Interviewer: The target is an Fe-S metabolism associated domain-containing protein from Chromatiaceae: MTTNDVIDAFELLDDWDARYEFIGDLARQLVPLADEEHRDSNLVPGCNTRTWLTADPEPADPAHIEYRADAETSLVRGLVALLLVPFQHQTPAQVLETDPSDYIAHLGLAEHLSANRRAGMEHFLERVYQLARAQQAANSA

The starting nanobody, numbered sequentially, is: DVQLVESGGGLVQPGGSLRLSCAASESIDMFPLMAWYRQGPGEQRELVAVILGNGTANYADSVKGRFTISRDNAKNMVYLLMSNLRPEDTAVYYCNRYNTDPWGQGTQVTVSS

The predicted pose of the binder on its target:
Amino acid sequence: MTTNDVIDAFELLDDWDARYEFIGDLARQLVPLADEEHRDSNLVPGCNTRTWLTADPEPADPAHIEYRADAETSLVRGLVALLLVPFQHQTPAQVLETDPSDYIAHLGLAEHLSANRRAGMEHFLERVYQLARAQQAANSA
Amino acid sequence: DVQLVESGGGLVQPGGSLRLSCAASESIDMFPLMAWYRQGPGEQRELVAVILGNGTANYADSVKGRFTISRDNAKNMVYLLMSNLRPEDTAVYYCNRYNTDPWGQGTQVTVSS
Repeated sequence: MTTNDVIDAFELLDDWDARYEFIGDLARQLVPLADEEHRDSNLVPGCNTRTWLTADPEPADPAHIEYRADAETSLVRGLVALLLVPFQHQTPAQVLETDPSDYIAHLGLAEHLSANRRAGMEHFLERVYQLARAQQAANSA
Repeated sequence: DVQLVESGGGLVQPGGSLRLSCAASESIDMFPLMAWYRQGPGEQRELVAVILGNGTANYADSVKGRFTISRDNAKNMVYLLMSNLRPEDTAVYYCNRYNTDPWGQGTQVTVSS
């Protein structure tokens, strides 16, 4: 699943009810967190809906990051799945060079989401970058 | 993991018709998008048609008016009815949950005189 695949799907699905069904399917594709990983240290700060995010080296290719996420609501779980698309399976350096602004703009998320959800989205994206910086620093040590 | 098995491909003359089938290992009721893709020799895999859970379908411009996608949720089947086939429709055809791993083996369609 690429950013272009998601953009193309949103163009085909020209109403938000259909788009939410697609986002729900993206959420079902997330690799689940283990029960013990639903801990406070994995919470994304500043999100009103409890949202967990982890980053680990991919088992088959440890130079790349596997992001895993969960949230208390199916809607927020879908949104975080959507936000992870440009970052998944990238090296830390690639994540840190990735700007999702055009992707987010093409999806119309800023105009569709409440101010609270937009703020939560920004906090989630900052956490994505923080975890990549941590992984990059660990690799250099 | 849902497994998808494509069938119904073959050799057909230009102007001919084929019906491709896709059997799913699980209920497709919970999949809001099901799609057909194709990959010609030396080409990238391209989206041909998509069908939503409510039966709404969309098509690539190259196949509009000639291809019809449908789904039978009771049988866990997705279909692609191809009509007025052209040599450029020659490809391996894949059924998928919208560019999501894993992919099936596909079914070969060859349009040749």

Designer: All structures and effects on binding here are computed, and none has been tested experimentally.

Interviewer: How does predicted affinity change with Y98I and N99G in CDR3?

Designer: It rises, making this the baseline. Ile98 keeps tyrosine's packing on target Ala9 and Phe22. Both positions lose hydrogen bonds to target Asp5, while Gly99 bonds backbone to backbone with target Met1. The binder shifts, bringing its Leu47 onto target Ala9 and Leu12 and breaking its Arg97 salt bridge to target Asp25. Neither mutation can take sole credit.

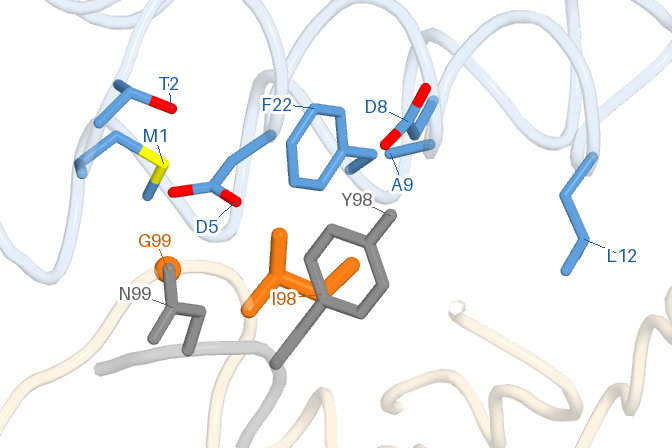
Y98I and N99G near target Met1, Asp5, Ala9 and Phe22, with old side chains gray, new ones orange and target residues blue. The close-ups each come from a single predicted structure, whose polar contacts are dashed; the text counts only contacts that most of the models share.

Interviewer: After P32G in CDR1 and I98G, how well does it bind?

Designer: Probably far less well, so the baseline stays. Pro32 rests on target Asp25 and Arg28, and Ile98 on target Ala9 and Phe22, but the variant has no reliable placement. Glycines remove packing surface and loosen loops, which may explain it.

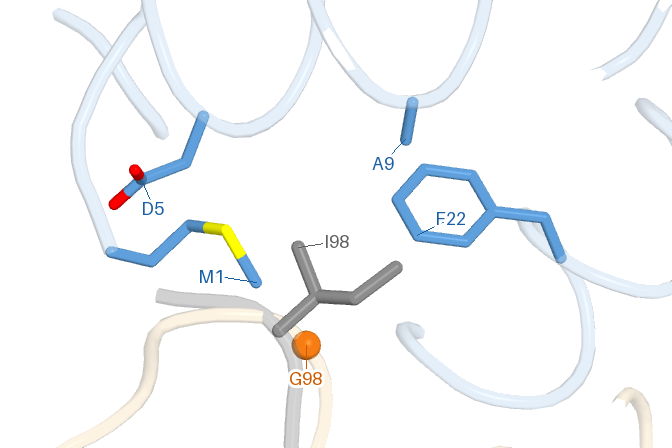
I98G beside target Met1, Asp5, Ala9 and Phe22.

Interviewer: Do Y59F in CDR2 and I98R weaken binding?

Designer: Yes, predicted binding drops sharply, and both are discarded. No convincing complex emerges. Tyr59 only grazes target Leu12, so I suspect the charge replacing Ile98 beside nonpolar target Ala9 and Phe22.

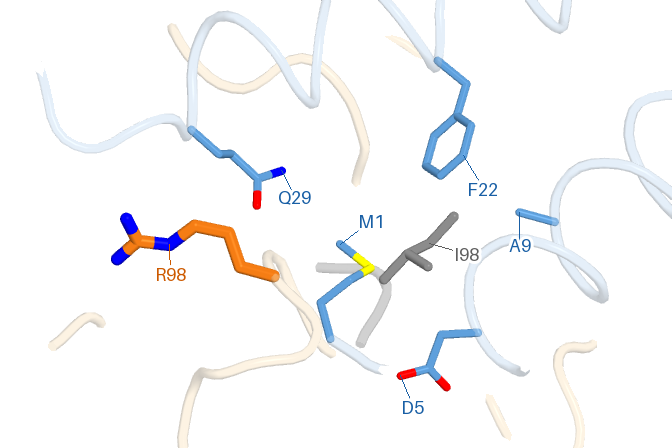
I98R, overlaid on the earlier pose, near target Asp5, Ala9 and Phe22.

Interviewer: With P32G alone, should we expect improvement?

Designer: Yes, improvement is expected, and it joins the baseline. Packing on target Asp25 and Arg28 dwindles to a light touch, so the benefit may come from releasing proline's backbone constraint. This also implicates I98G in the earlier double-glycine decline.

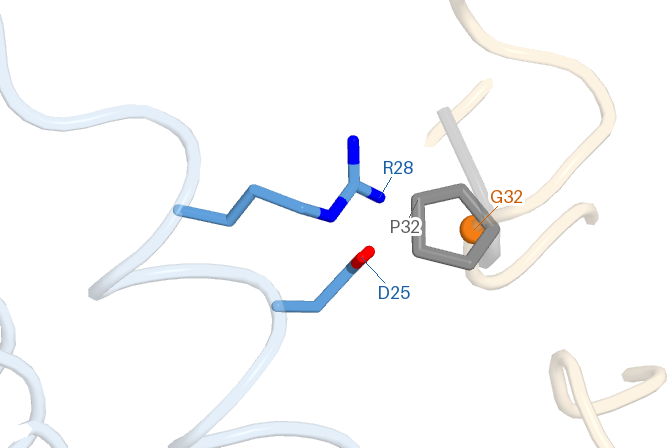
P32G beside target Asp25 and Arg28.

Interviewer: How should G99H rank against the baseline?

Designer: Below it in predicted binding, so Gly99 stays. Histidine packs against and hydrogen-bonds to target Asp5 but gives up the backbone bond to target Met1. Glycine may permit the loop shape that bond needs.

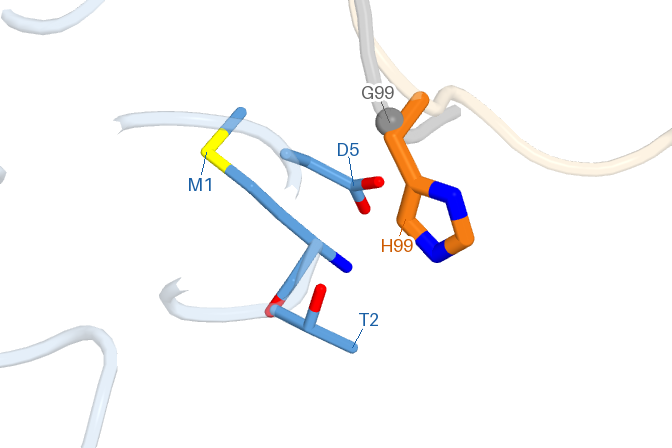
G99H near target Met1, Thr2 and Asp5.

Interviewer: Do Y59W and R97I reduce the binder's hold?

Designer: Yes, the modeled hold is greatly reduced, and neither is kept. In the baseline, Tyr59 brushes target Leu12 and CDR3's Arg97 lies against target Gln29; the variant's placement is uncertain. Isoleucine may suit that polar neighbor poorly, though either mutation could be responsible.

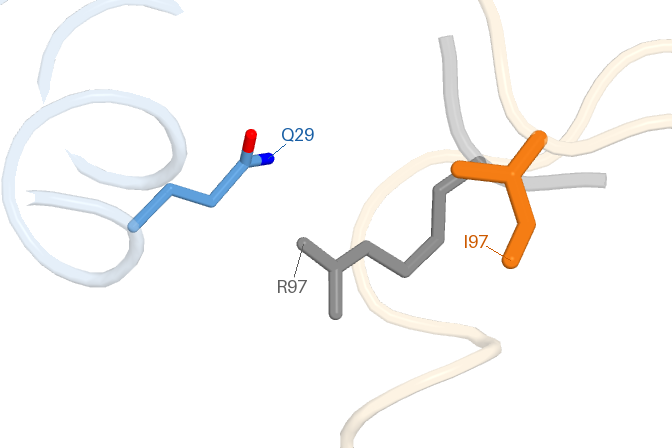
R97I beside target Gln29.

Interviewer: What happens to predicted affinity with L33K in CDR1?

Designer: It falls steeply, so the baseline stands. Leu33 packs against target Phe22 while its backbone bonds to target Asp25. With lysine, there is no dependable binding arrangement, plausibly because burying a charge against that ring is costly, even with acidic residues nearby.

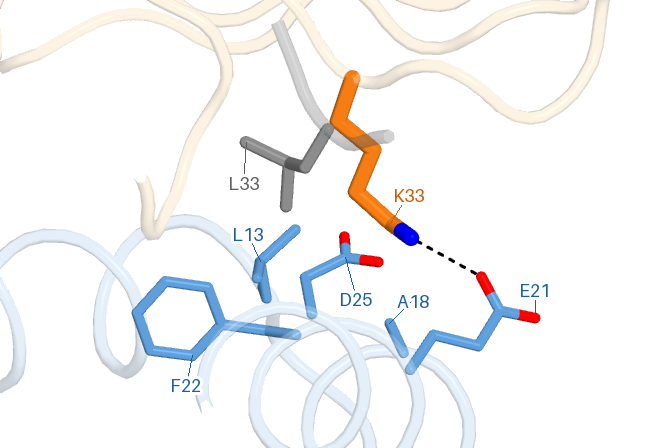
L33K near target Glu21, Phe22 and Asp25.

Interviewer: How well does the nanobody bind after I98W?

Designer: Probably much less well, so Ile98 remains. Tryptophan still meets target Phe22 but exchanges target Asp5 for Met1. Its bulky rings may fit poorly, although the contacts alone don't explain so large a loss.

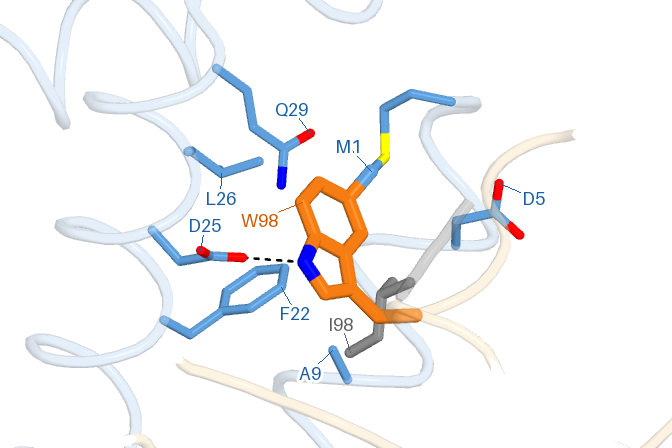
I98W near target Met1, Asp5 and Phe22.

Interviewer: Does I98V weaken binding?

Designer: Yes, it is predicted to, and it is dropped. Valine keeps the contacts with target Asp5 and Phe22, and binder Asn58 gains a hydrogen bond to target Leu12's backbone. Being a carbon smaller, valine perhaps fills the space less completely.

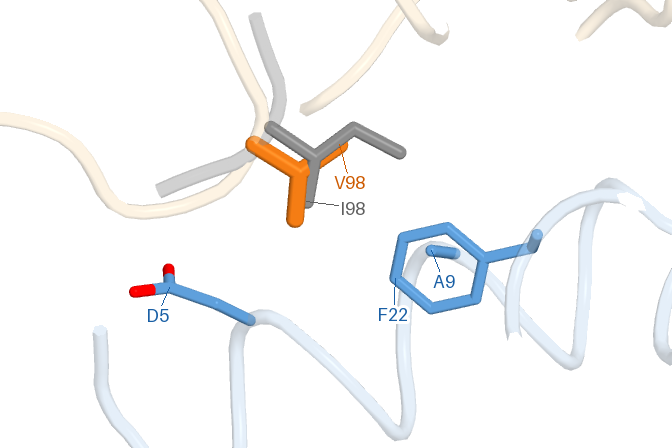
I98V beside target Asp5, Ala9 and Phe22.

Interviewer: Should we expect G32R, R97H and I98F together to help?

Designer: No, expect a decline; the baseline stays. Arg32 puts a positive charge near target Arg28, His97 loses the contact with target Gln29, and Phe98 trades target Asp5 for Met1 while retaining Phe22. Repulsion, lost packing and ring shape could each contribute.

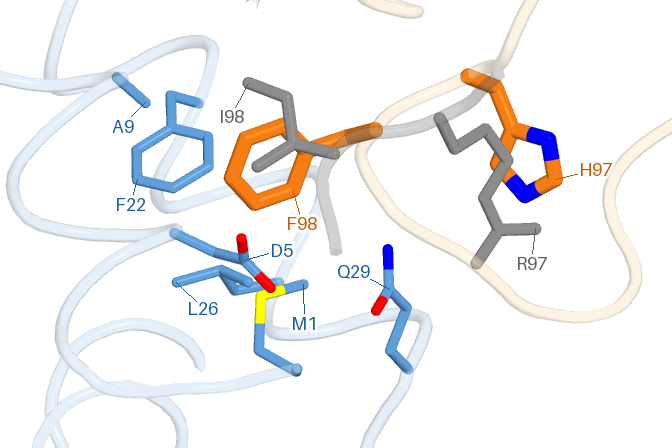
I98F and R97H near target Met1, Phe22 and Gln29.

Interviewer: Where does M30N in CDR1 rank?

Designer: Above the baseline in predicted binding, so it carries forward. Methionine has no consistent target contact, and asparagine merely grazes target Arg28. That explains little, though a polar residue may suit this peripheral position.

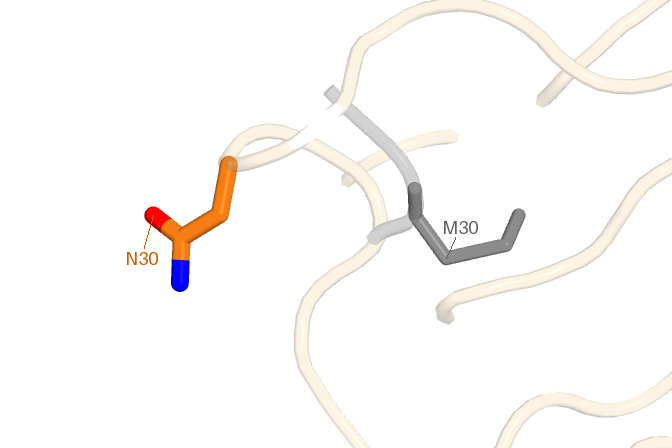
M30N, with the old binder overlaid on the new pose and no target residue close enough to draw.

Interviewer: Do G53S, A57P and N58G in CDR2 loosen the hold?

Designer: No, the modeled hold becomes firmer, and all three are kept. Position 53, previously unengaged, now hydrogen-bonds to target Asp25 through both backbone and side chain. Pro57 newly brushes target Leu13, while Gly58 retains little of asparagine's packing on target Leu12 and Leu13. Binder Leu52 gains target Phe22 as Ile98 loses it. Serine's hydroxyl suits a carboxylate, but its contribution isn't isolated.

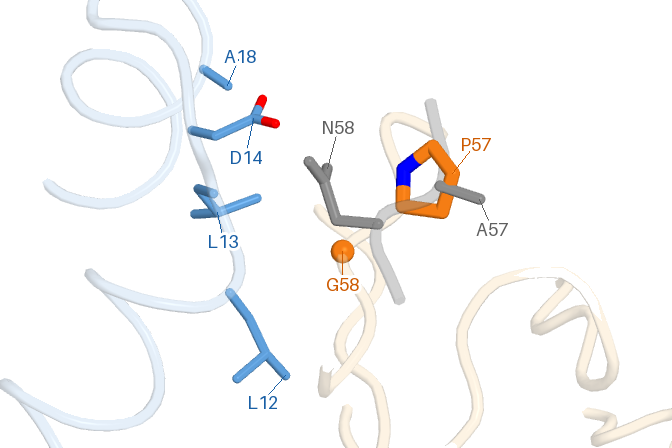
N58G and A57P near target Leu12, Leu13 and Asp14.

Interviewer: Describe the change in predicted affinity from N54H in CDR2 with I98Y.

Designer: It falls, so neither stays. His54 presses more closely on target Glu21. Tyr98 adds target Met1, Ala9 and a bond to Asp5's backbone. However, binder Leu33, Leu47 and Leu52 each lose some packing, suggesting that local gains disturb the wider fit.

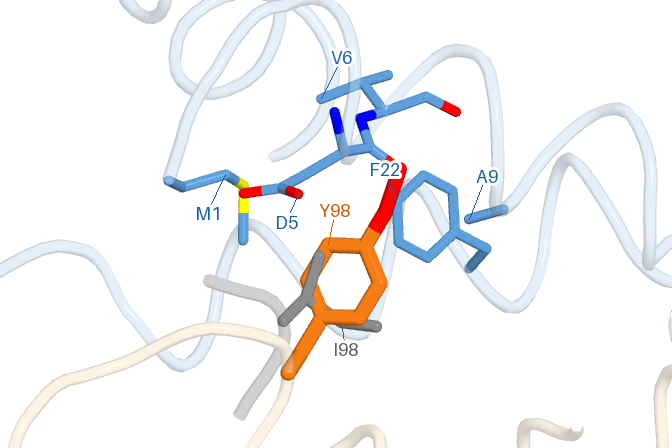
I98Y beside target Met1, Asp5 and Ala9.

Interviewer: After F31Y, Y59W and I98M, how well does it bind?

Designer: Probably about as well, leaving the baseline unchanged. Tyr31 in CDR1 stays marginal, Trp59 bonds backbone to backbone with target Leu12, and flexible Met98 adds target Ala9 and Phe22. Binder Tyr37 gains a bond to target Asp5, but Arg97 loses its bond to target Gln29. These changes may cancel.

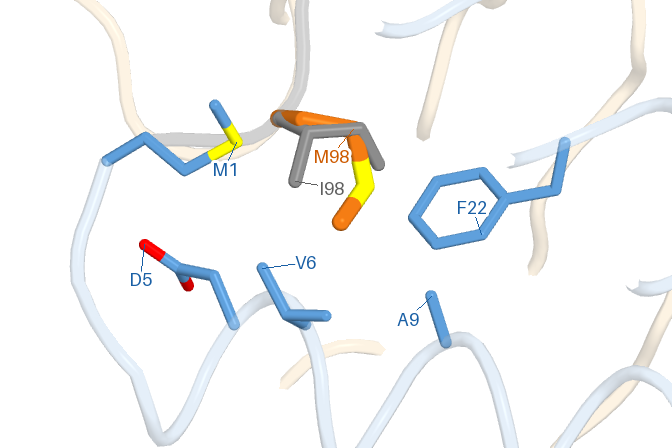
I98M beside target Asp5, Ala9 and Phe22.

Interviewer: Do N30Q, G32L and V50I weaken binding?

Designer: No, predicted binding looks unaffected, and none is adopted. Gln30 drifts from target Arg28, Leu32 packs against target Asp25, Arg28 and Gln29, and Ile50 in CDR2 adds target Phe22. Lost backbone hydrogen bonds from binder Leu33 and Arg97 may offset the extra packing.

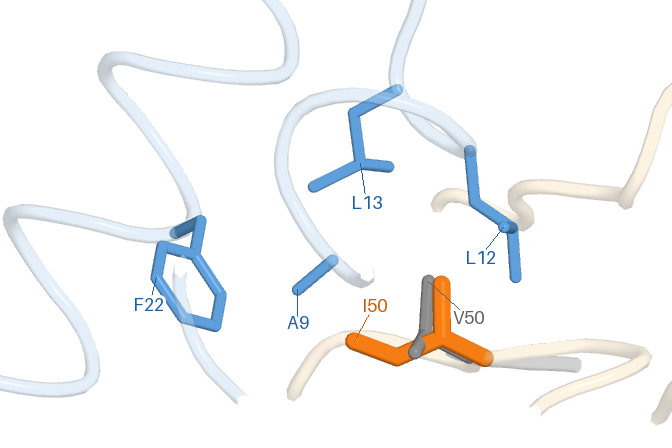
V50I near target Leu12, Leu13 and Phe22.

Interviewer: If we introduce N30W, should the binder improve?

Designer: No, expect no meaningful change, so Asn30 stays. Tryptophan, like asparagine, only skims target Arg28, and its extra surface apparently goes unused.

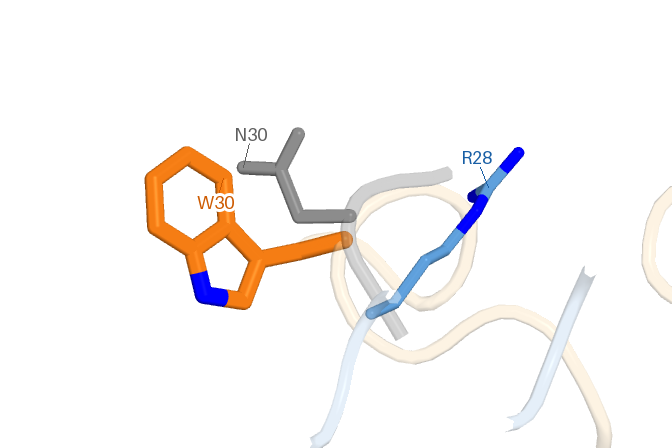
N30W beside target Arg28.

Interviewer: How does L33A rank against the baseline?

Designer: Above it in predicted binding, and it is kept. Alanine stops packing against target Asp25 but preserves the backbone bond to it and the contact with target Phe22. Binder Ile98 also regains that ring, so the smaller side chain may let the surfaces settle together.

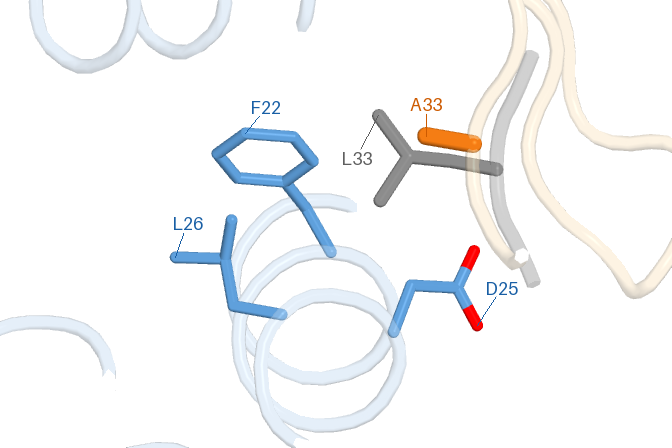
L33A near target Phe22, Asp25 and Leu26.

Interviewer: Does N54R reduce the hold?

Designer: No, the computed hold is unaffected, and Asn54 remains. Its faint contact with target Glu21 disappears, and arginine finds no lasting partner despite their opposite charges. Binder Thr56 bonds to that glutamate instead, without evident net benefit.

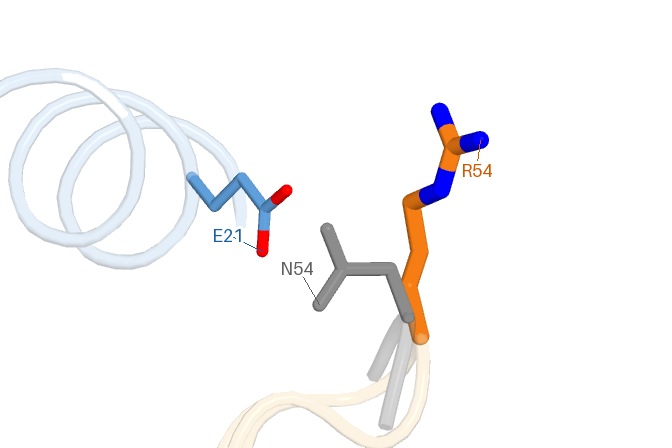
N54R near target Glu21.

Interviewer: Which design is best overall?

Designer: The one carrying M30N, P32G, L33A, G53S, A57P, N58G, Y98I and N99G. It has a confidently modeled interface and is predicted to bind far better than the start: DVQLVESGGGLVQPGGSLRLSCAASESIDNFGAMAWYRQGPGEQRELVAVILSNGTPGYADSVKGRFTISRDNAKNMVYLLMSNLRPEDTAVYYCNRIGTDPWGQGTQVTVSS

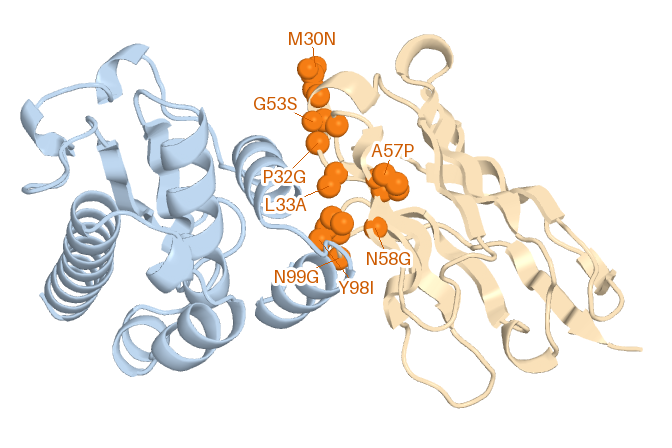
The final complex, with the target pale blue, the binder pale orange and side chains that differ from the start as orange spheres.

Interviewer: What does this target want from a binder?

Designer: The predictions favor nonpolar packing on a mostly helical patch, bordered by hydrogen bonds. Binder Leu47 in the framework, with Val50 and Leu52, covers target Ala9, Leu12, Leu13, Ala18 and Phe22. That phenylalanine also meets binder position 33, where small alanine is preferred, and 98, where isoleucine fits well and methionine is tolerated alongside other mutations.

Around the patch, the favored design bonds its Ser53 and Ala33 backbone to target Asp25, its Arg97 backbone to target Gln29, and its Gly99 backbone to target Met1. Glycine is favored at binder positions 32 and 99, while enlarging Asn30 or Asn54 alone brings no predicted gain.

The predictions argue against lysine at 33 and against glycine, valine or tryptophan at 98. Arginine at 32 or 98, other aromatics at 98, and replacing Arg97 also look risky, though that evidence comes only from combined mutations.